Scientist: The target is the bacterial putative tautomerase YrdN: MPLLRFDLVEGRSDESLAALLDAAHAAMLDAFHVPADDRYQIVNEHPASRMVIKDTGLGIARTANVVVVQVTTRPRPQAQKVDFYARLARYLHERCGVDPADLMVSCVENTDEDWSFGHGRAQFLTGEL

The starting design is an 85-residue minibinder: GLSVDEVIALYRRAFNGDMASWARFVFSLSDDEAEEYARLLQERLRRGEVPAEDRQYAHQARDIFLAVAAKSDEKKEDYARVYGV

Folding the sequences together gives this model.
Amino acid sequence: MPLLRFDLVEGRSDESLAALLDAAHAAMLDAFHVPADDRYQIVNEHPASRMVIKDTGLGIARTANVVVVQVTTRPRPQAQKVDFYARLARYLHERCGVDPADLMVSCVENTDEDWSFGHGRAQFLTGEL
Amino acid sequence: GLSVDEVIALYRRAFNGDMASWARFVFSLSDDEAEEYARLLQERLRRGEVPAEDRQYAHQARDIFLAVAAKSDEKKEDYARVYGV
């Protein structure tokens, strides 16, 4: 059940945002093999001056279409994460027209004790999950 | 077939770089077999019979079996190709 946060430059239509979220969900399902209803996505939009996304010297040119995705998840095998980066880039490009040079992804791994889905309960610890 | 404990251990090996063995095992299963492993894993989790250090691996294995059993043959072939099986 990964939680995905998207940081975008403002200006996409609601339709374009919905397509982006659908494509990202499909990439996550295909790489991490979680249940289809395991969907947790938050979109944050910013003025372009509030998104400073460099390339760590790799020669990657960003545009106003830059998409930064933070994935919070319990640990996943390296092969699944590598597959996810490739699928997300491919699906966003093919379905949403996002250039792969505009996609940046970071995973933040946590553990069972780091989740509460509601009611102040840690459902991975209580045995509910 | 593998026991539930052996399935958990096999998935744990994917975290140590052996994703291909896990993928080969999963790809070898019928939908019914995958669903049965998911039920067995869920039952062990509900009974508290999975050691705490293995619980996340049991959860992920269960989810993978359910997701794979729901996938089309095309999607299953893509999974096999990605992991070289």

Where does it sit?

Colleague: Binder helices 1 and 2 meet the target from P75 to Q80. Helix 4 spans the target's loops at H33 to P35 and R74 to R76 and reaches its C-terminus, while helix 5 lies by its D30, H33 and R87. All structures and effects here are expectations from a structure prediction model, not measurements, and real binding may differ.

Scientist: The binder's H59 hydrogen-bonds to the target's R74 and L129 backbone, and rests against both residues and F124. What does H59L do?

Colleague: It is expected to make little difference, so the start remains the baseline. Leucine loses the hydrogen bonds but still touches target F124 and L129. Binder R55 takes over the backbone bond, which may compensate.

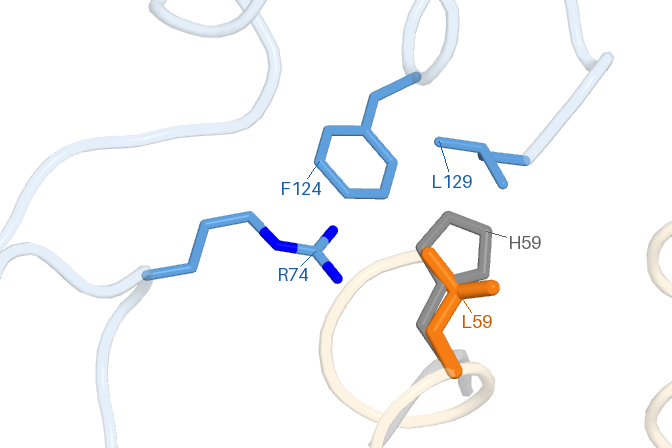
H59L beside target R74, F124 and L129, with the old side chain gray, the new one orange and target residues blue. Dashes in these pictures mark polar contacts in a single prediction; only those that persist from model to model count as bonds in the text.

Scientist: Q56, on helix 4, lies against target R74 and P75. What about Q56N?

Colleague: That is expected to help greatly, and it becomes the baseline. Asparagine hydrogen-bonds to target R74 and the P75 backbone. Being one carbon shorter probably places its amide better against this loop.

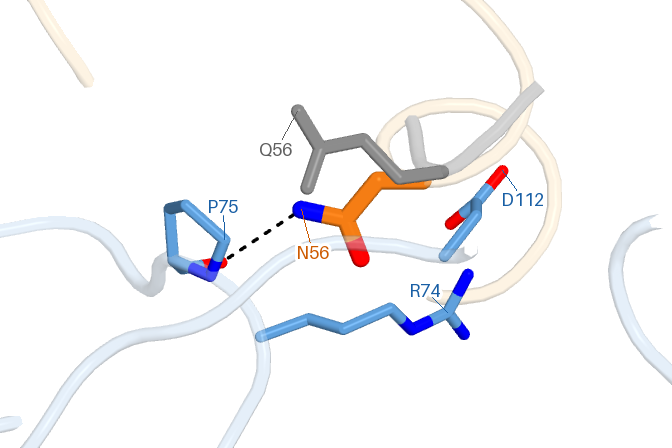
Q56N with target R74, P75 and D112.

Scientist: Further along that helix, D63 touches target P35. How does D63V fare?

Colleague: It is expected to hurt badly. Valine adds contact with target V34, but binder N56 loses target R74, and binder H59 loses target F124. The branched side chain may shift how the helix sits.

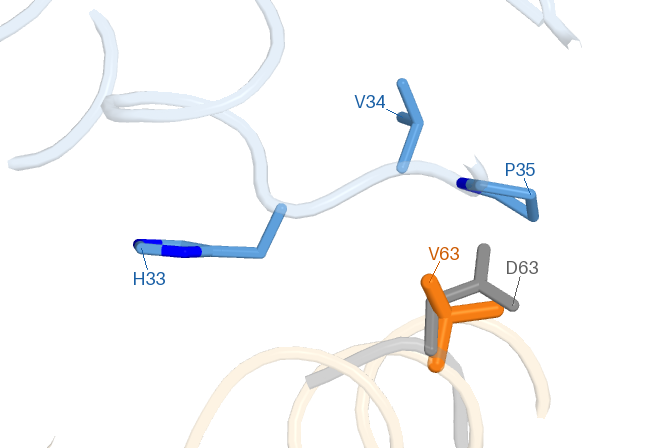
D63V with target H33, V34 and P35.

Scientist: Its neighbour I64 leans on target H33. And I64S?

Colleague: This edit is expected to help and is carried forward. Serine only grazes H33, but binder M19, H59 and A67 gain contacts with target P77, L129 and V34, respectively. A smaller residue may let the surrounding surface settle, even though binder N56 loses its hydrogen bond to target R74.

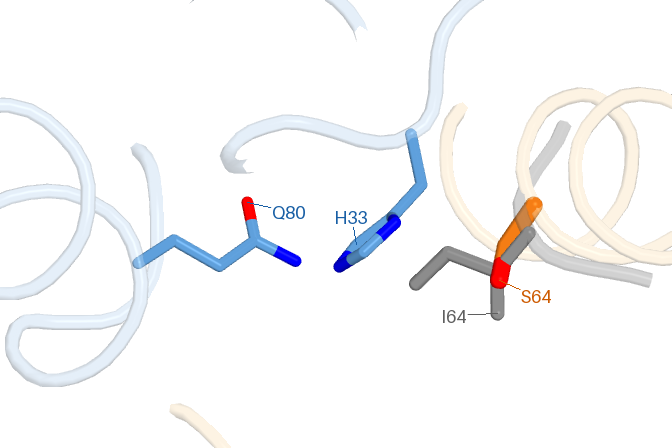
I64S with target H33 and Q80.

Scientist: On helix 1, F15 covers target P75, R76 and P77. What happens with F15D?

Colleague: Expect it to hurt a great deal. Aspartate hardly reaches that loop, and binder A14 loses target P77. A short, charged group is probably a poor substitute for a ring lying against prolines.

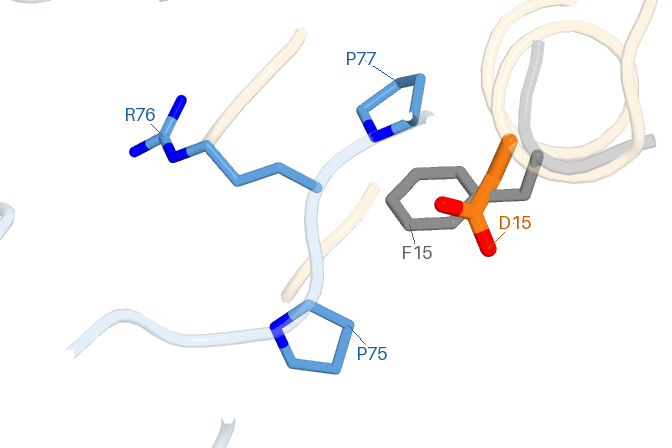
F15D with target P75, R76 and P77.

Scientist: On the same helix, Y11 hydrogen-bonds to target Q80. What of Y11W?

Colleague: No real change is expected, so tyrosine stays. Tryptophan lies against target P77 and Q80 without the hydrogen bond, perhaps an even trade.

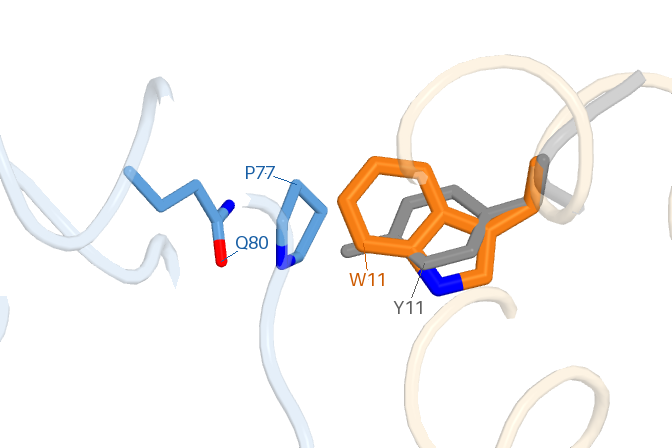
Y11W with target P77 and Q80.

Scientist: V82, on helix 5, just brushes target D83 and R87. What does V82T do?

Colleague: It is expected to help, and joins the baseline. Threonine is about valine's size but has a hydroxyl, and it hydrogen-bonds to target R87. That polarity likely suits this charged patch.

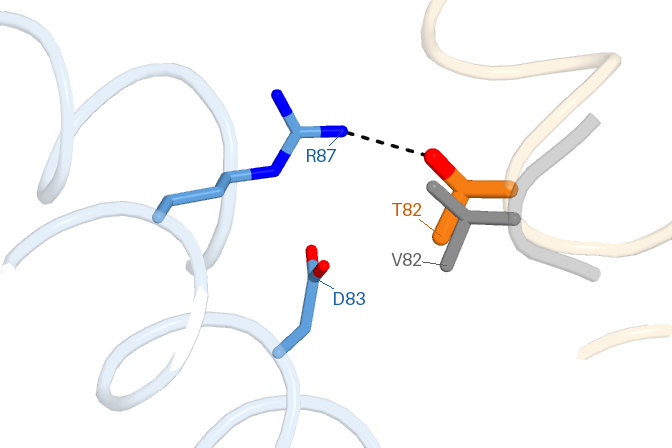
V82T with target D83 and R87.

Scientist: Binder N56 now touches target R74 and bonds to the P75 backbone. How about N56W?

Colleague: That is expected to hurt severely. The design's placement on the target is too uncertain to read contacts from. Since asparagine also beats glutamine here, the site may have little room for a bulky ring.

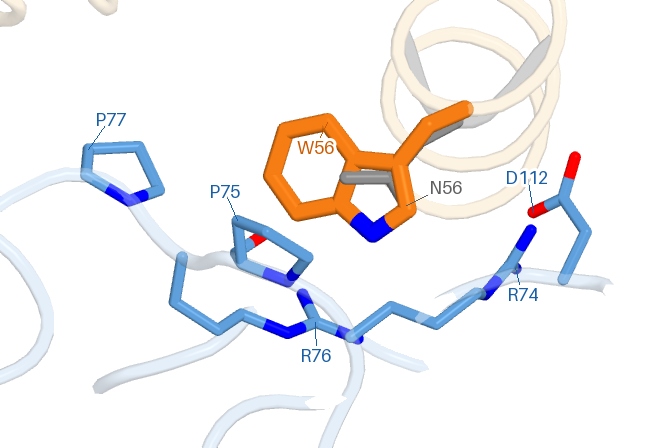
N56W laid onto the baseline's pose, with target R74, P75, R76, P77 and D112.

Scientist: L45, on helix 3, has only glancing contact with target G127 and L129. And L45A?

Colleague: The edit is expected to hurt. Alanine's contact is similarly faint, but binder H59 loses its packing against target R74 and its bond to the L129 backbone. Leucine may support the interface from behind.

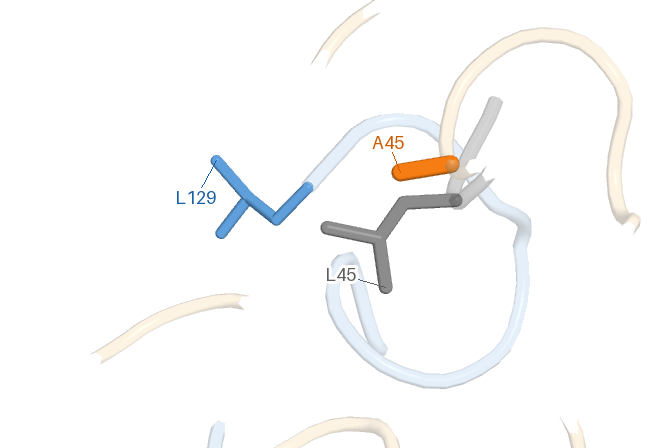
L45A with target L129.

Scientist: On helix 4, Q60 hydrogen-bonds to the target's P75 backbone and rests on R76. What about Q60F?

Colleague: It is expected to hurt considerably. The ring touches target R74 and R76 but cannot make the backbone bond, which is a likely cause. Binder R55 and N56 also lose packing against target D112 and R74.

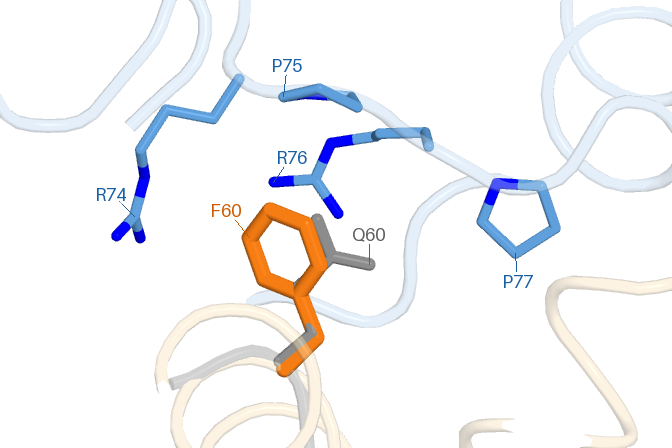
Q60F with target R74, P75, R76 and P77.

Scientist: Back to binder F15, spread across target P75 to P77. What does F15P do?

Colleague: Proline is expected to hurt a lot. It keeps target P77 and gains a backbone-to-backbone hydrogen bond with Q78, but that apparently cannot make up for losing P75 and R76.

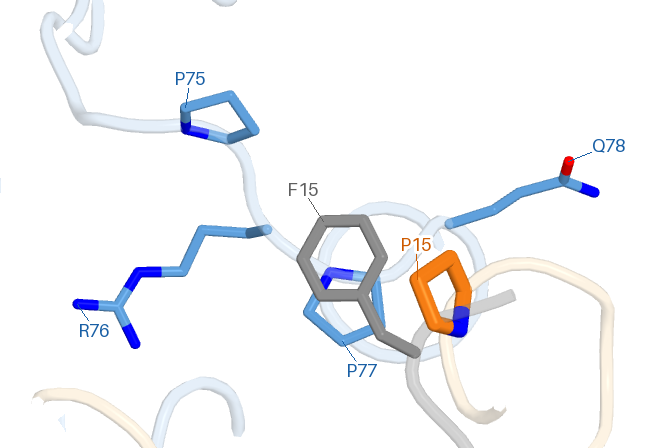
F15P with target P75, R76, P77 and Q78.

Scientist: And F15E, replacing the same ring on that loop?

Colleague: This too is expected to hurt badly. Glutamate reaches target P75 and P77 but forms no salt bridge with R76. Taken together, the replacements suggest that the loop favors a broad, nonpolar face.

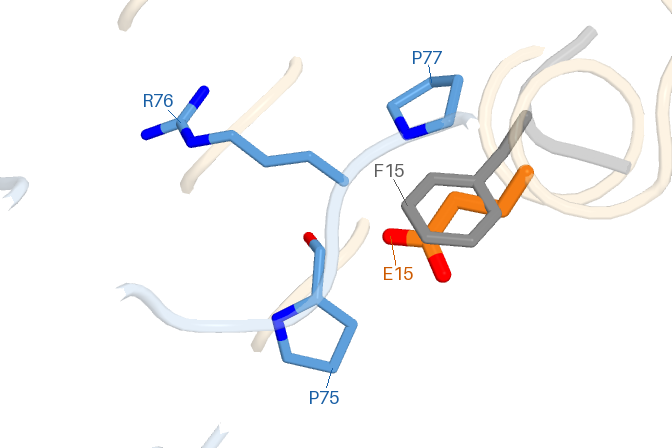
F15E with target P75, R76 and P77.

Scientist: Binder D63 touches target P35 and sits near the like-charged D38. How does D63N fare?

Colleague: It is expected to hurt. Asparagine keeps the P35 contact and removes the like-charge pairing, while binder R55 loses packing against target D112. The local contacts don't explain the result.

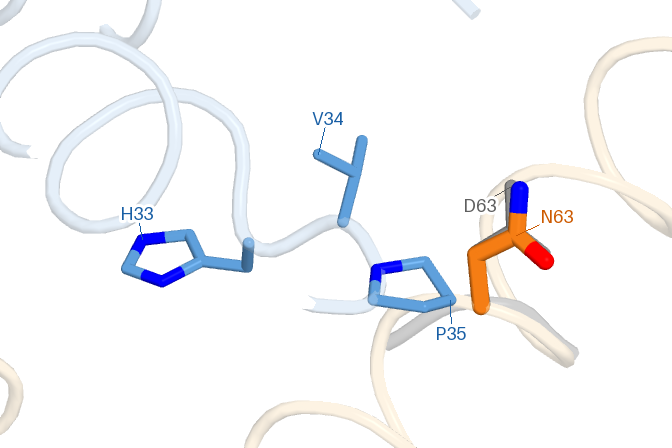
D63N with target H33, V34 and P35.

Scientist: Binder H59 bonds to target R74 and the L129 backbone, and touches F124. What about H59M?

Colleague: Methionine is expected to hurt. It retains only target F124. The lost hydrogen bonds probably matter more than with leucine in the starting design, where contact with target L129 survives and binder R55 supplies a bond.

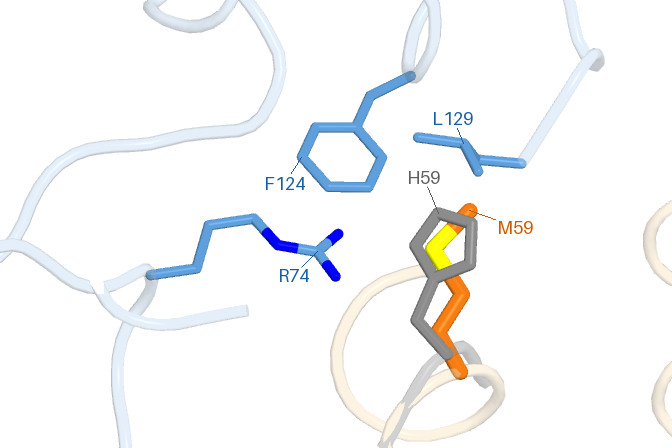
H59M with target R74, F124 and L129.

Scientist: From those same histidine contacts, what does H59R do?

Colleague: It is expected to hurt greatly. Arginine forms a salt bridge with target D112 and bonds to the F124 and L129 backbones, but brings positive charge beside R74. Binder R55 also loses its own bridge to target D112, so repulsion and competition may outweigh the gains.

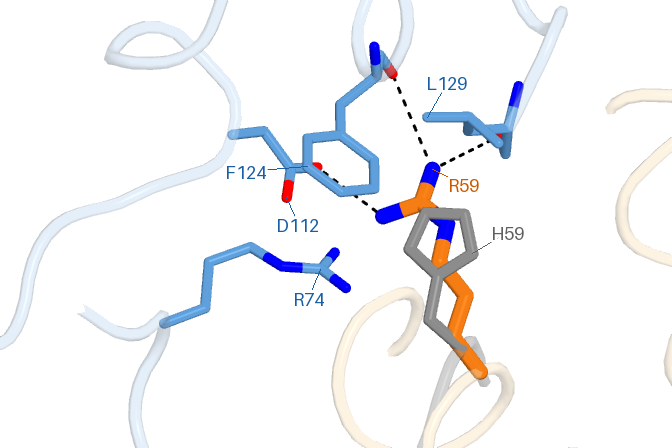
H59R with target R74, D112, F124 and L129.

Scientist: M19, on helix 2, rests on target P77 and A79. And M19F?

Colleague: Expect that to hurt severely. Phenylalanine keeps both contacts and adds target Q80, so they offer no clear explanation. A rigid ring may fit less easily than flexible methionine.

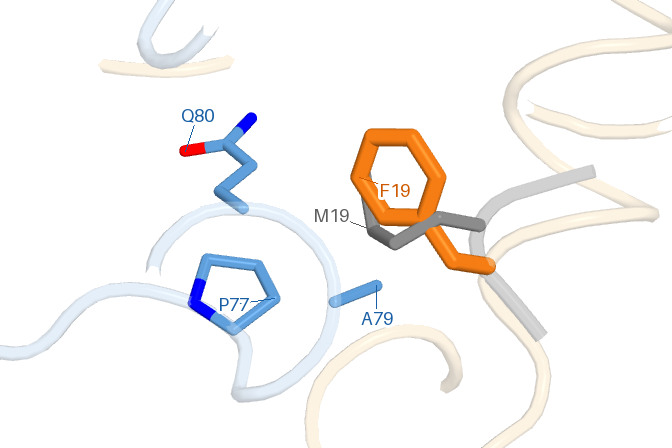
M19F with target P77, A79 and Q80.

Scientist: K75, on helix 5, lies against target D30 in a salt bridge, near the like-charged R95. What does K75R do?

Colleague: It is expected to be about neutral, so lysine stays. Arginine keeps the bridge and sits near target R87 instead of R95, probably leaving the charge balance similar.

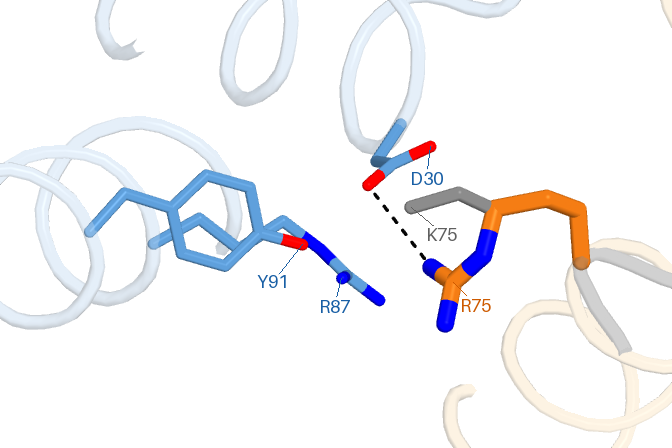
K75R with target D30, R87 and Y91.

Scientist: Which design comes out best?

Colleague: The one carrying Q56N, I64S and V82T, which together are expected to help greatly over the start. Its interface is confidently predicted, and its sequence is: GLSVDEVIALYRRAFNGDMASWARFVFSLSDDEAEEYARLLQERLRRGEVPAEDRNYAHQARDSFLAVAAKSDEKKEDYARTYGV

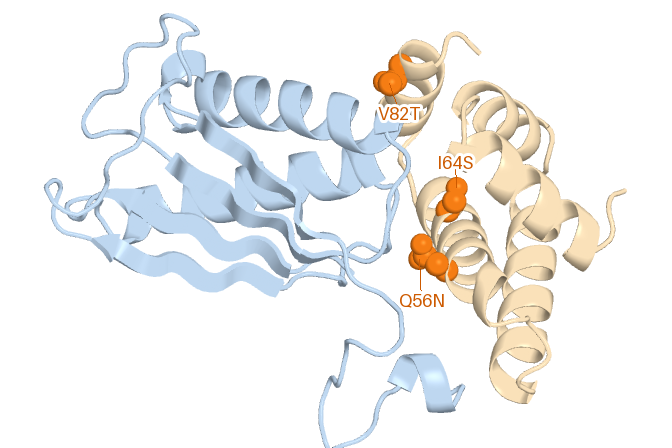
The final complex, with the target pale blue, the binder pale orange and the side chains changed by Q56N, I64S and V82T as orange spheres.

Scientist: So what does this target want from a binder?

Colleague: The predictions favor a close fit around the target's R74 to P77 loop. On the binder, that means an aromatic face at F15, a flexible nonpolar chain at M19, and amides at N56 and Q60 that bond to the loop's backbone. Binder H59 links that loop to the target's C-terminus, although leucine is tolerated there in the starting design.

Elsewhere on the binder, they favor leucine at 45, aspartate at 63, a small serine at 64 and a hydroxyl at 82 facing target R87. Tyrosine or tryptophan serves at 11, and lysine or arginine at 75. They disfavor large rings at 19, 56 or 60, acids or proline at 15, arginine or methionine at 59, and valine or asparagine at 63, even where such edits add contacts.